Q: Which residue gives this binding site its character?

A: A tyrosine near the end of a helix, with a phenylalanine right beside it. Its ring offers a broad surface to pack against, and its hydroxyl can hydrogen-bond. The target is the Na+-translocating membrane potential-generating system MpsC domain-containing protein from Chloroflexota, possibly shown here as a single domain. Every structure and binding effect described here is a computer prediction; none is a laboratory measurement.

Target sequence: MTKKTRSEMEDEFSKAMIRFEKDYFGRGSVEARTYILHDMILVRLRGILTPAEQTLAESREGMLMVKDTRRQLFETARPHLVEMVRQITGARMISLHSDMSTSSGERIVVLIVDTNLSNPG

Starting binder sequence: SRIIKIRIELLRAKVQSSNLDNKDAVRFLYDKAKEVLRMAREAGMPESDIRELERYVRMLRRKLQ

In silico complex, binder last:
């Protein structure tokens, strides 16, 4: 069994996050880009809003509700993210940080792990 | 009632777009549908809104079984 490179982990994480978005939020056009920076896994997800959500987000009330509903659902999926980090990197997830922009249809996810992943052996 | 109408529209959008084979997503939507239905009844929303929400609750309940 060969040790994964940083690039391989980034690619695996991007694919896993696209599937995660589809499984929980239902969109097939999601793009994901992952950057591993020491003990941080940063994922940029684009194209995450459905057309209906985009329309609802045109008002402030709708925007806040879209963000809050997606945040709540994302939190229920936290155990899935814990396992994803373990399976792909072997590291343990310490903390999770995320937010989304309804105007750009993007989500930023930062996962802090217990190991420096930039120098996989 | 405008806030509740937006909640109904968002719930409708999520039911239509979500993977209903994912039980975590279904459980979340089921709980949300019940919450929105309670709010809609308390606010006196039109019967058509109430019936729509009741359909979502019944459908999502079946998906959890």
């Amino acid at each position: 069994m060969t040790k994964k490179t940083r690039s391989e982990m980034e690619d695996e994480f991007s694919k896993a996050m696209i599937r995660f978005e589809k499984d929980y939020f239902g969109r097939g056009s999601v793009e994901a880009r992952t950057y591993i920076l020491h003990d941080m896994i940063l994922v940029r997800l684009r194209g995450i809003l459905t057309p209906a959500e985009q329309t609802l987000a045109e008002s402030r009330e709708g925007m806040l509700m879209v963000k809050d509903t997606r945040r709540q659902l994302f939190e229920t999926a936290r155990p899935h993210l814990v396992e994803m980090v373990r399976q792909i990197t072997g590291a343990r997830m310490i903390s999770l940080h995320s937010d989304m922009s309804t105007s750009s249809g993007e989500r930023i996810v930062v996962l802090i792990v217990d190991t420096n992943l930039s120098n996989p052996g | 009632s405008r806030i509740i109408k937006i909640r109904i529209e968002l719930l409708r959008a999520k039911v239509q777009s979500s993977n209903l084979d994912n039980k975590d997503a279904v459980r979340f939507l089921y709980d949300k549908a019940k919450e929105v239905l309670r709010m809609a009844r308390e606010a006196g929303m039109p019967e058509s809104d109430i019936r729509e929400l009741e359909r979502y609750v019944r459908m999502l309940r079946r998906k959890l079984q």

Q: How does the starting binder meet the target?

A: It uses helix 1, helix 2 and the loop between them. The tyrosine is target Tyr24, which binder Asp24 hydrogen-bonds and packs against. Binder Arg2 and Lys14 form salt bridges with target Glu61 and Glu53, while binder Leu10 and Phe28 cover a greasy strip that includes target Leu56, Met65, Val66 and Leu73. This design is the first parent sequence.

### Step 1: A25V

Q: Binder position 25 lies early in helix 2, facing the target. What does replacing alanine with valine do?

A: The replacement is computed to be favorable, and it enters the parent sequence. Ala25 only grazes target Asp23, Tyr24 and Leu73, whereas Val25 packs firmly against Tyr24. Binder Asn19 gives up its packing on Asp23. A likely reason is that the larger hydrophobic side chain covers more of the tyrosine.

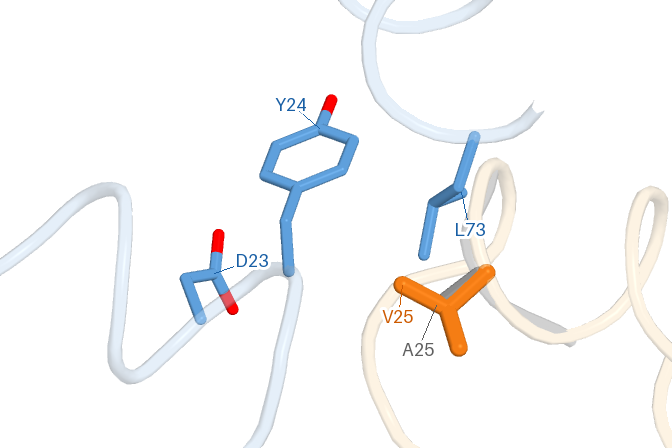
Close-up of A25V, with the old side chain in gray, the new one in orange and target residues Asp23, Tyr24 and Leu73 in blue. Throughout, dashed lines are the polar contacts of just the one model drawn; the description keeps to bonds found in a majority of the models.

### Step 2: K14L

Q: Position 14 is on the binder's helix 1. What follows when its lysine becomes leucine?

A: Predicted affinity increases, so Leu14 joins the parent sequence. Lys14 has a salt bridge with target Glu53 but also sits near the like charge of target Arg70. Leu14 makes only slight contact with Glu53 and Thr69. Elsewhere, binder Asn19 regains Asp23, now with a side-chain hydrogen bond to its backbone, and Phe28 reaches Thr76. Relief from the repulsion by Arg70 may outweigh the lost salt bridge.

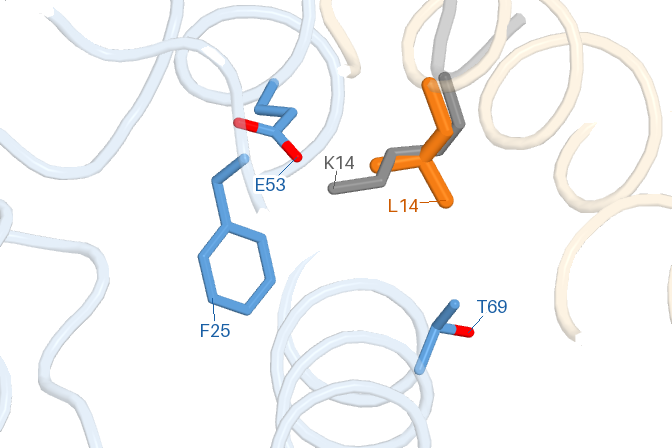
Close-up of K14L with target residues Phe25, Glu53 and Thr69.

### Step 3: S18L

Q: Position 18 is in the loop joining the binder's two contacting helices. How does leucine compare with serine there?

A: The leucine version is a better predicted binder and becomes the parent sequence. Ser18 lightly touches target Tyr24 and Phe25; Leu18 packs against Phe25 and Leu73. Binder Asn19 adds a backbone-to-backbone hydrogen bond with Tyr24, while Phe28 loses Thr76. The gain plausibly comes from placing a hydrophobic side chain against two hydrophobic target residues.

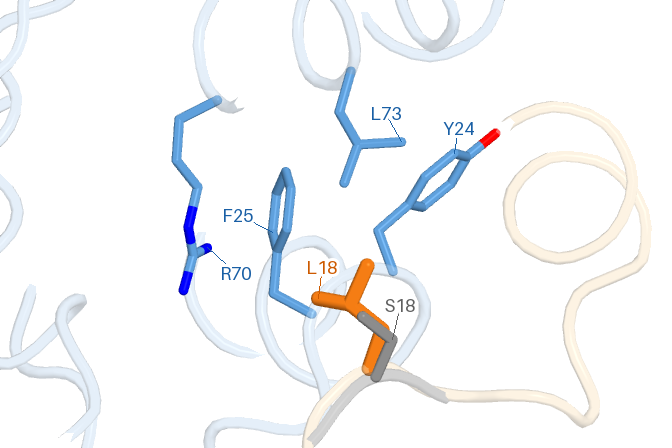
Close-up of S18L with target residues Tyr24, Phe25, Arg70 and Leu73.

### Step 4: Q16N

Q: Position 16 is near the end of the binder's helix 1. Does shortening glutamine to asparagine matter?

A: Predicted affinity stays about the same, and the parent sequence keeps Gln16. Neither side chain holds a steady contact with the target. The swap also keeps the same polar amide group, so a flat result is unsurprising.

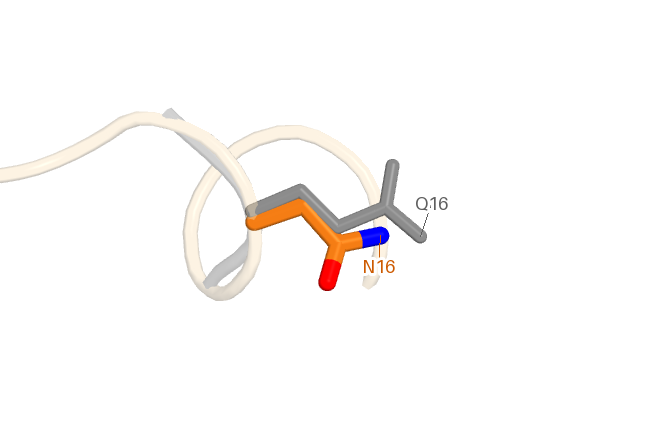
Close-up of Q16N, where no target residue is close enough to be drawn.

### Step 5: D31P

Q: Position 31 lies within the binder's helix 2. What if its aspartate becomes proline?

A: The replacement is computed to be neutral, and Asp31 stays in the parent sequence. Neither residue has a steady target contact. Proline often disturbs a helix, but no such cost shows in this prediction, and the contacts do not say why.

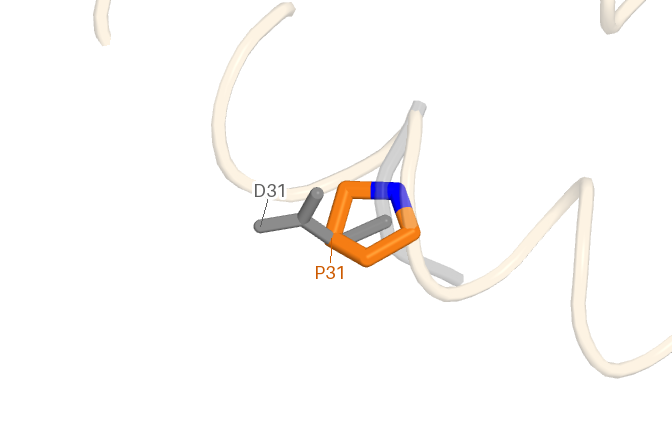
Close-up of D31P, where no target residue is close enough to be drawn.

### Step 6: K32R

Q: Position 32 is one turn beyond Phe28 on the binder's helix 2. Is arginine different from lysine here?

A: As a predicted binder, the arginine version is about equal to the parent sequence, which keeps Lys32. The lysine hydrogen-bonds target Gln72; the arginine does the same and adds Thr69. Both carry a positive charge, and the extra hydrogen bond brings no visible gain.

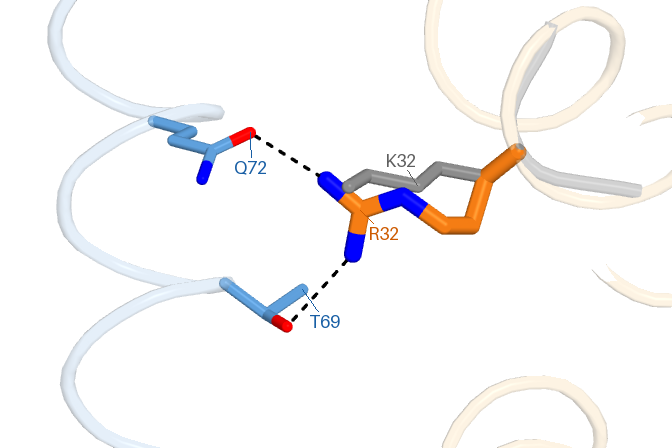
Close-up of K32R with target residues Thr69 and Gln72.

### Step 7: R7K

Q: Position 7 sits on the target-facing side of the binder's helix 1. What does lysine do in place of arginine?

A: Very little: predicted affinity is essentially unchanged, and Arg7 remains in the parent sequence. Either residue packs against target Met65. Both are long and positively charged, which probably makes them interchangeable here.

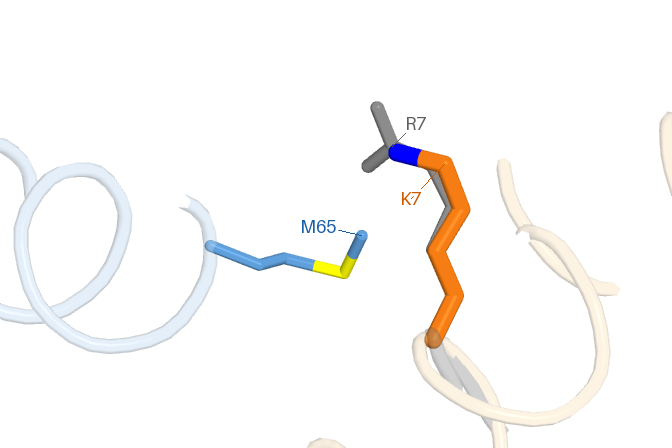
Close-up of R7K with target residue Met65.

### Step 8: I4V/I6M/D24P/K32R

Q: Positions 4 and 6 are on the binder's helix 1, and 24 and 32 are on helix 2. What happens when all four change together?

A: The combination is computed to be favorable, and all four replacements enter the parent sequence. Ile6 packs on target Met65 alone, while Met6 also covers Leu56 and Glu61. Pro24 gives up Asp24's hydrogen bond to Tyr24 and is left with faint contact there and at Thr76. Arg32 hydrogen-bonds Thr69 as well as Gln72, and Phe28 regains Thr76. Position 4 has no steady contact before or after. Methionine's longer side chain may help, but the four effects cannot be separated; K32R alone is neutral in step 6.

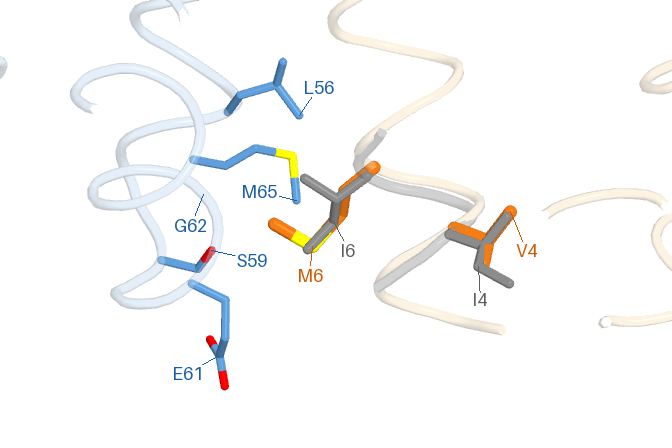
Close-up of I6M and I4V with target residues Leu56, Ser59, Glu61, Gly62 and Met65.

### Step 9: D31P

Q: The parent sequence has changed since step 5. Does proline at position 31 of the binder's helix 2 now behave differently?

A: No; predicted affinity again holds steady, and Asp31 is retained. Position 31 still has no steady target contact. Around it, binder Asn22 gains a side-chain hydrogen bond to the backbone of Tyr24, while Glu9 loses its packing on Leu56 and Arg32 its hydrogen bond to Thr69. These shifts may simply offset one another.

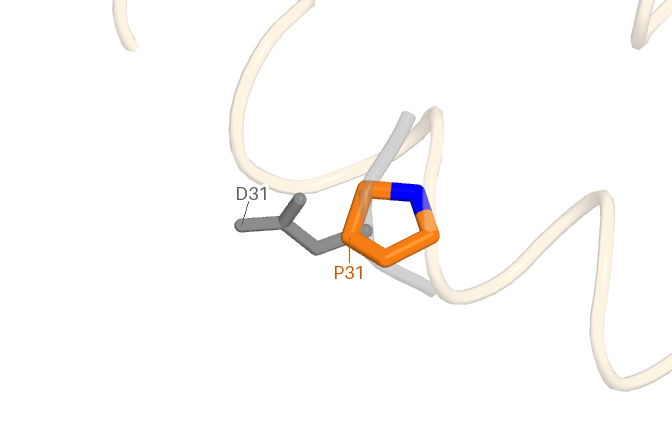
Close-up of D31P in the newer parent sequence, where no target residue is close enough to be drawn.

### Step 10: K5G/Q16N/V36I

Q: Positions 5 and 16 are on the binder's helix 1, and 36 is on helix 2. What do these three replacements do together?

A: Together they make a better predicted binder, and all three are carried into the parent sequence. None of the positions has a steady target contact, old or new. The changes appear elsewhere: binder Asn19 trades its packing on Asp23 for packing and a backbone-to-backbone hydrogen bond with Phe25, Asn22 hydrogen-bonds the backbone of Tyr24, and Arg32 loses Thr69 as a hydrogen-bond partner. The contacts do not show which replacement is responsible, though Q16N alone is neutral in step 4.

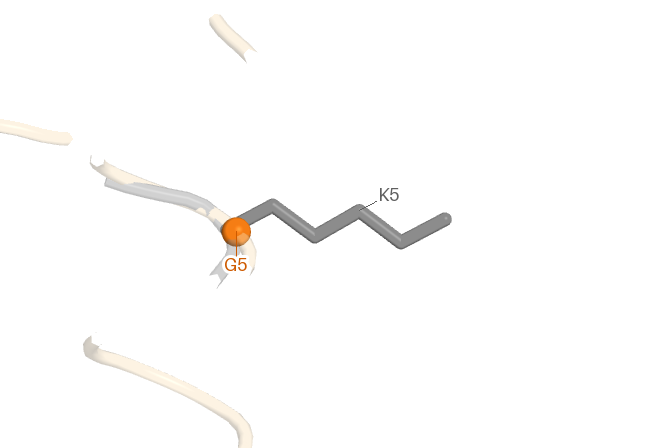
Close-up of K5G, where no target residue is close enough to be drawn.

### Step 11: S17L

Q: Position 17 is at the end of the binder's helix 1, just before the loop. How does leucine fare in place of serine?

A: Predicted affinity decreases sharply, so Ser17 stays in the parent sequence. The serine lightly touches target Phe25, Gly26, Arg27 and Thr50. Leu17 packs on Thr50, but binder Val25 loses its packing on Leu73. The larger side chain perhaps fits poorly in a spot already close to the target.

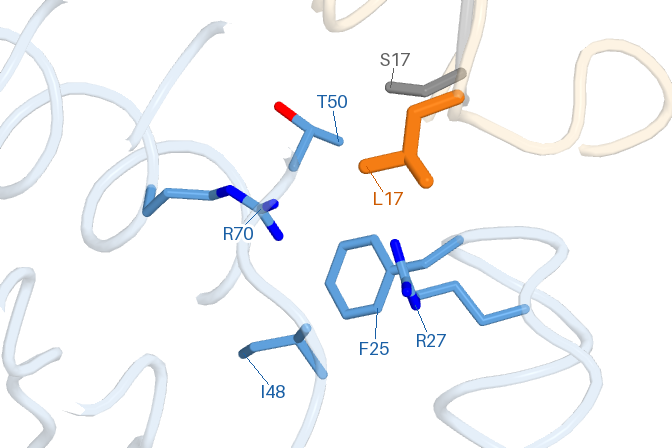
Close-up of S17L with target residues Phe25, Arg27, Ile48, Thr50 and Arg70.

### Step 12: I3V/R7G/N22D

Q: Positions 3 and 7 are on the binder's helix 1, and 22 is in the loop. What comes of changing all three?

A: The trio is computed to be strongly unfavorable, and the parent sequence stands. Ile3 packs on target Glu61 and Arg7 on Met65; Val3 and Gly7 offer only weak contact with Met65. Asp22 still packs on Tyr24 but loses Asn22's hydrogen bond to its backbone. Binder Asn19 also loses its contacts with Phe25, though Arg32 regains Thr69. Lost side-chain bulk on helix 1 may contribute, but the blame cannot be divided.

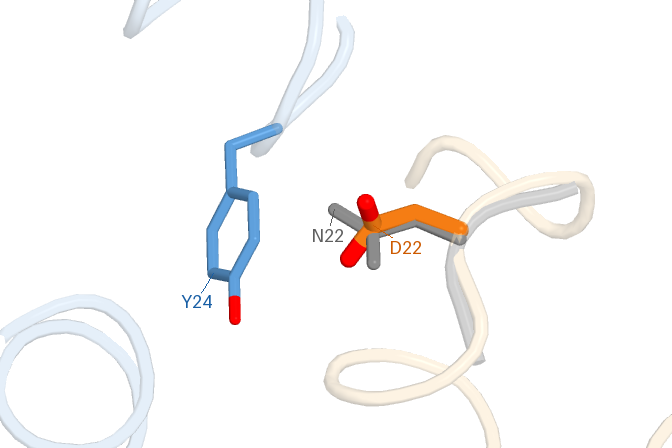
Close-up of N22D with target residue Tyr24.

### Step 13: R7K/E9T/L18A/V26A

Q: Positions 7 and 9 are on the binder's helix 1, 18 is in the loop, and 26 is on helix 2. How does this group of four perform?

A: It is a poorer predicted binder, and none of the four is kept. Leu18 packs on target Phe25 and Leu73, while Ala18 makes only loose contact with Tyr24, Phe25 and Gly26. Lys7 packs on Met65 as Arg7 does, position 9 stays at the edge of Leu56, and position 26 has no steady contact. Binder Asn19 shifts from Phe25 to Asp23 and Tyr24, and Asn22 loses its hydrogen bond to Tyr24. The smaller side chain at 18 is a plausible cause, but this group does not isolate it.

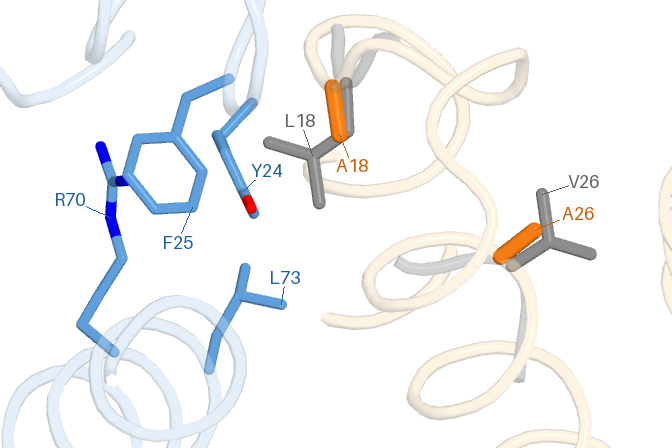
Close-up of L18A and V26A with target residues Tyr24, Phe25, Arg70 and Leu73.

### Step 14: S1N/R7K/L18G/R32K

Q: Position 1 is at the binder's flexible start, 7 is on helix 1, 18 is in the loop, and 32 is on helix 2. What is the combined effect here?

A: Predicted affinity falls by a large margin, leaving the parent sequence as it is. Gly18 merely brushes target Phe25, where Leu18 packs on both Phe25 and Leu73. Lys32 keeps the hydrogen bond to Gln72 but not the packing on Thr69. Lys7 still packs on Met65, and position 1 touches nothing steadily. Binder Leu10 loses Glu53, and Asn19 loses Phe25. Glycine has no side chain to cover the hydrophobic patch, a likely but unproven contributor.

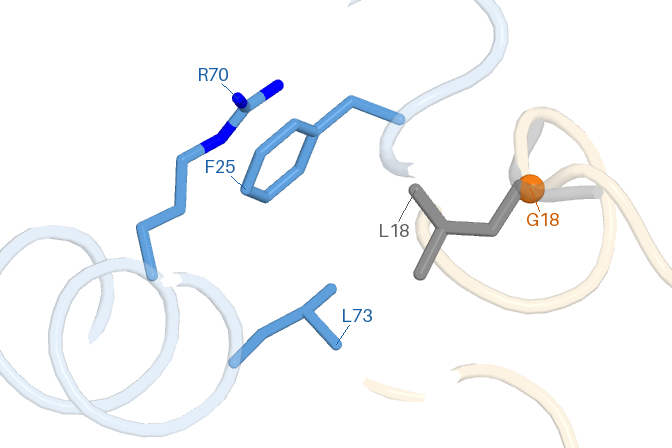
Close-up of L18G with target residues Phe25, Arg70 and Leu73.

### Step 15: I3K/N22V/P24R/F28L

Q: Position 3 is on the binder's helix 1, 22 is in the loop, and 24 and 28 are on helix 2. What do these four replacements do?

A: This is a much poorer predicted binder, and the parent sequence is unchanged. Lys3 still packs on target Glu61, and Arg24 gains packing on Thr76 and Pro79. Val22 packs on Tyr24 but loses Asn22's hydrogen bond to its backbone. Leu28 keeps Gln72 and Leu73 but drops Thr69 and Thr76. Valine's side chain cannot hydrogen-bond, which may be part of the cost; the four effects remain entangled.

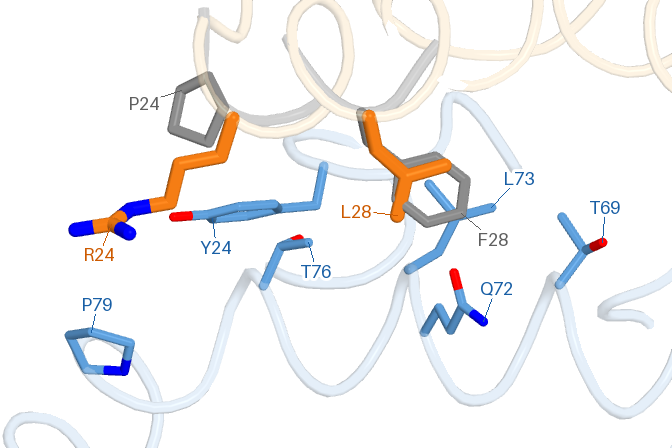
Close-up of F28L and P24R with target residues Tyr24, Thr69, Gln72, Leu73, Thr76 and Pro79.

### Step 16: L18A

Q: What does alanine do at loop position 18 of the binder when it is the only replacement?

A: On its own, it is computed to be unfavorable, and Leu18 stays. Packing on target Phe25 and Leu73 gives way to light contact with Tyr24, Phe25 and Gly26. Binder Asn19 loses Phe25, and Asn22 switches its hydrogen bond from the backbone of Tyr24 to that of Asp23. Alanine is probably too small to cover the hydrophobic patch, even though Arg32 regains Thr69.

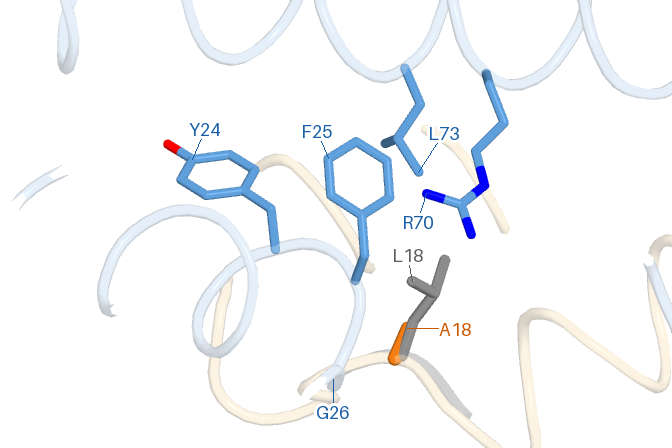
Close-up of L18A with target residues Tyr24, Phe25, Gly26, Arg70 and Leu73.

### The design and its lessons

Q: Which sequence is the overall best?

A: It is the parent sequence set in step 10, predicted to bind far better than the starting design.

Final binder sequence: SRIVGMRIELLRALVNSLNLDNKPVVRFLYDRAKEILRMAREAGMPESDIRELERYVRMLRRKLQ

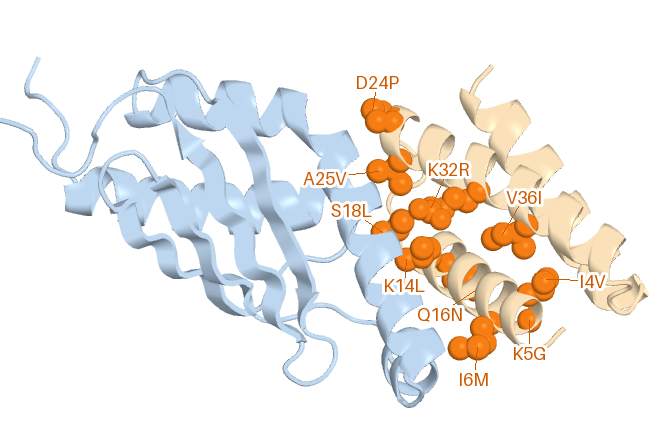
The whole final complex, with the target in pale blue, the binder in pale orange and the side chains that differ from the start as orange spheres.

Q: What does this target want from a binder?

A: The predictions favor a hydrophobic side chain in the loop, facing target Phe25 and Leu73. Leucine at binder position 18 is the clearest case: it improves on serine, and alanine alone is worse. Valine at 25 is favored over alanine beside Tyr24, and leucine at 14 over lysine near Arg70, so a salt bridge is not always worth keeping.

On helix 1, position 7 accepts either long, positively charged residue against Met65. Methionine at 6 spans Leu56, Glu61 and Met65, but its benefit is known only within a group. On helix 2, lysine and arginine at 32 perform alike when swapped alone, both hydrogen-bonding Gln72.

Isoleucine at 3, asparagine at 22 and phenylalanine at 28 are prudent to keep, since their replacements appear only in groups that do far worse; their separate worth is unsettled. Positions 16 and 31 tolerate the single changes tried and are poor places to seek new contacts.

What the predictions advise against is leucine at 17, where serine sits close to the target, and trimming the side chain at 18.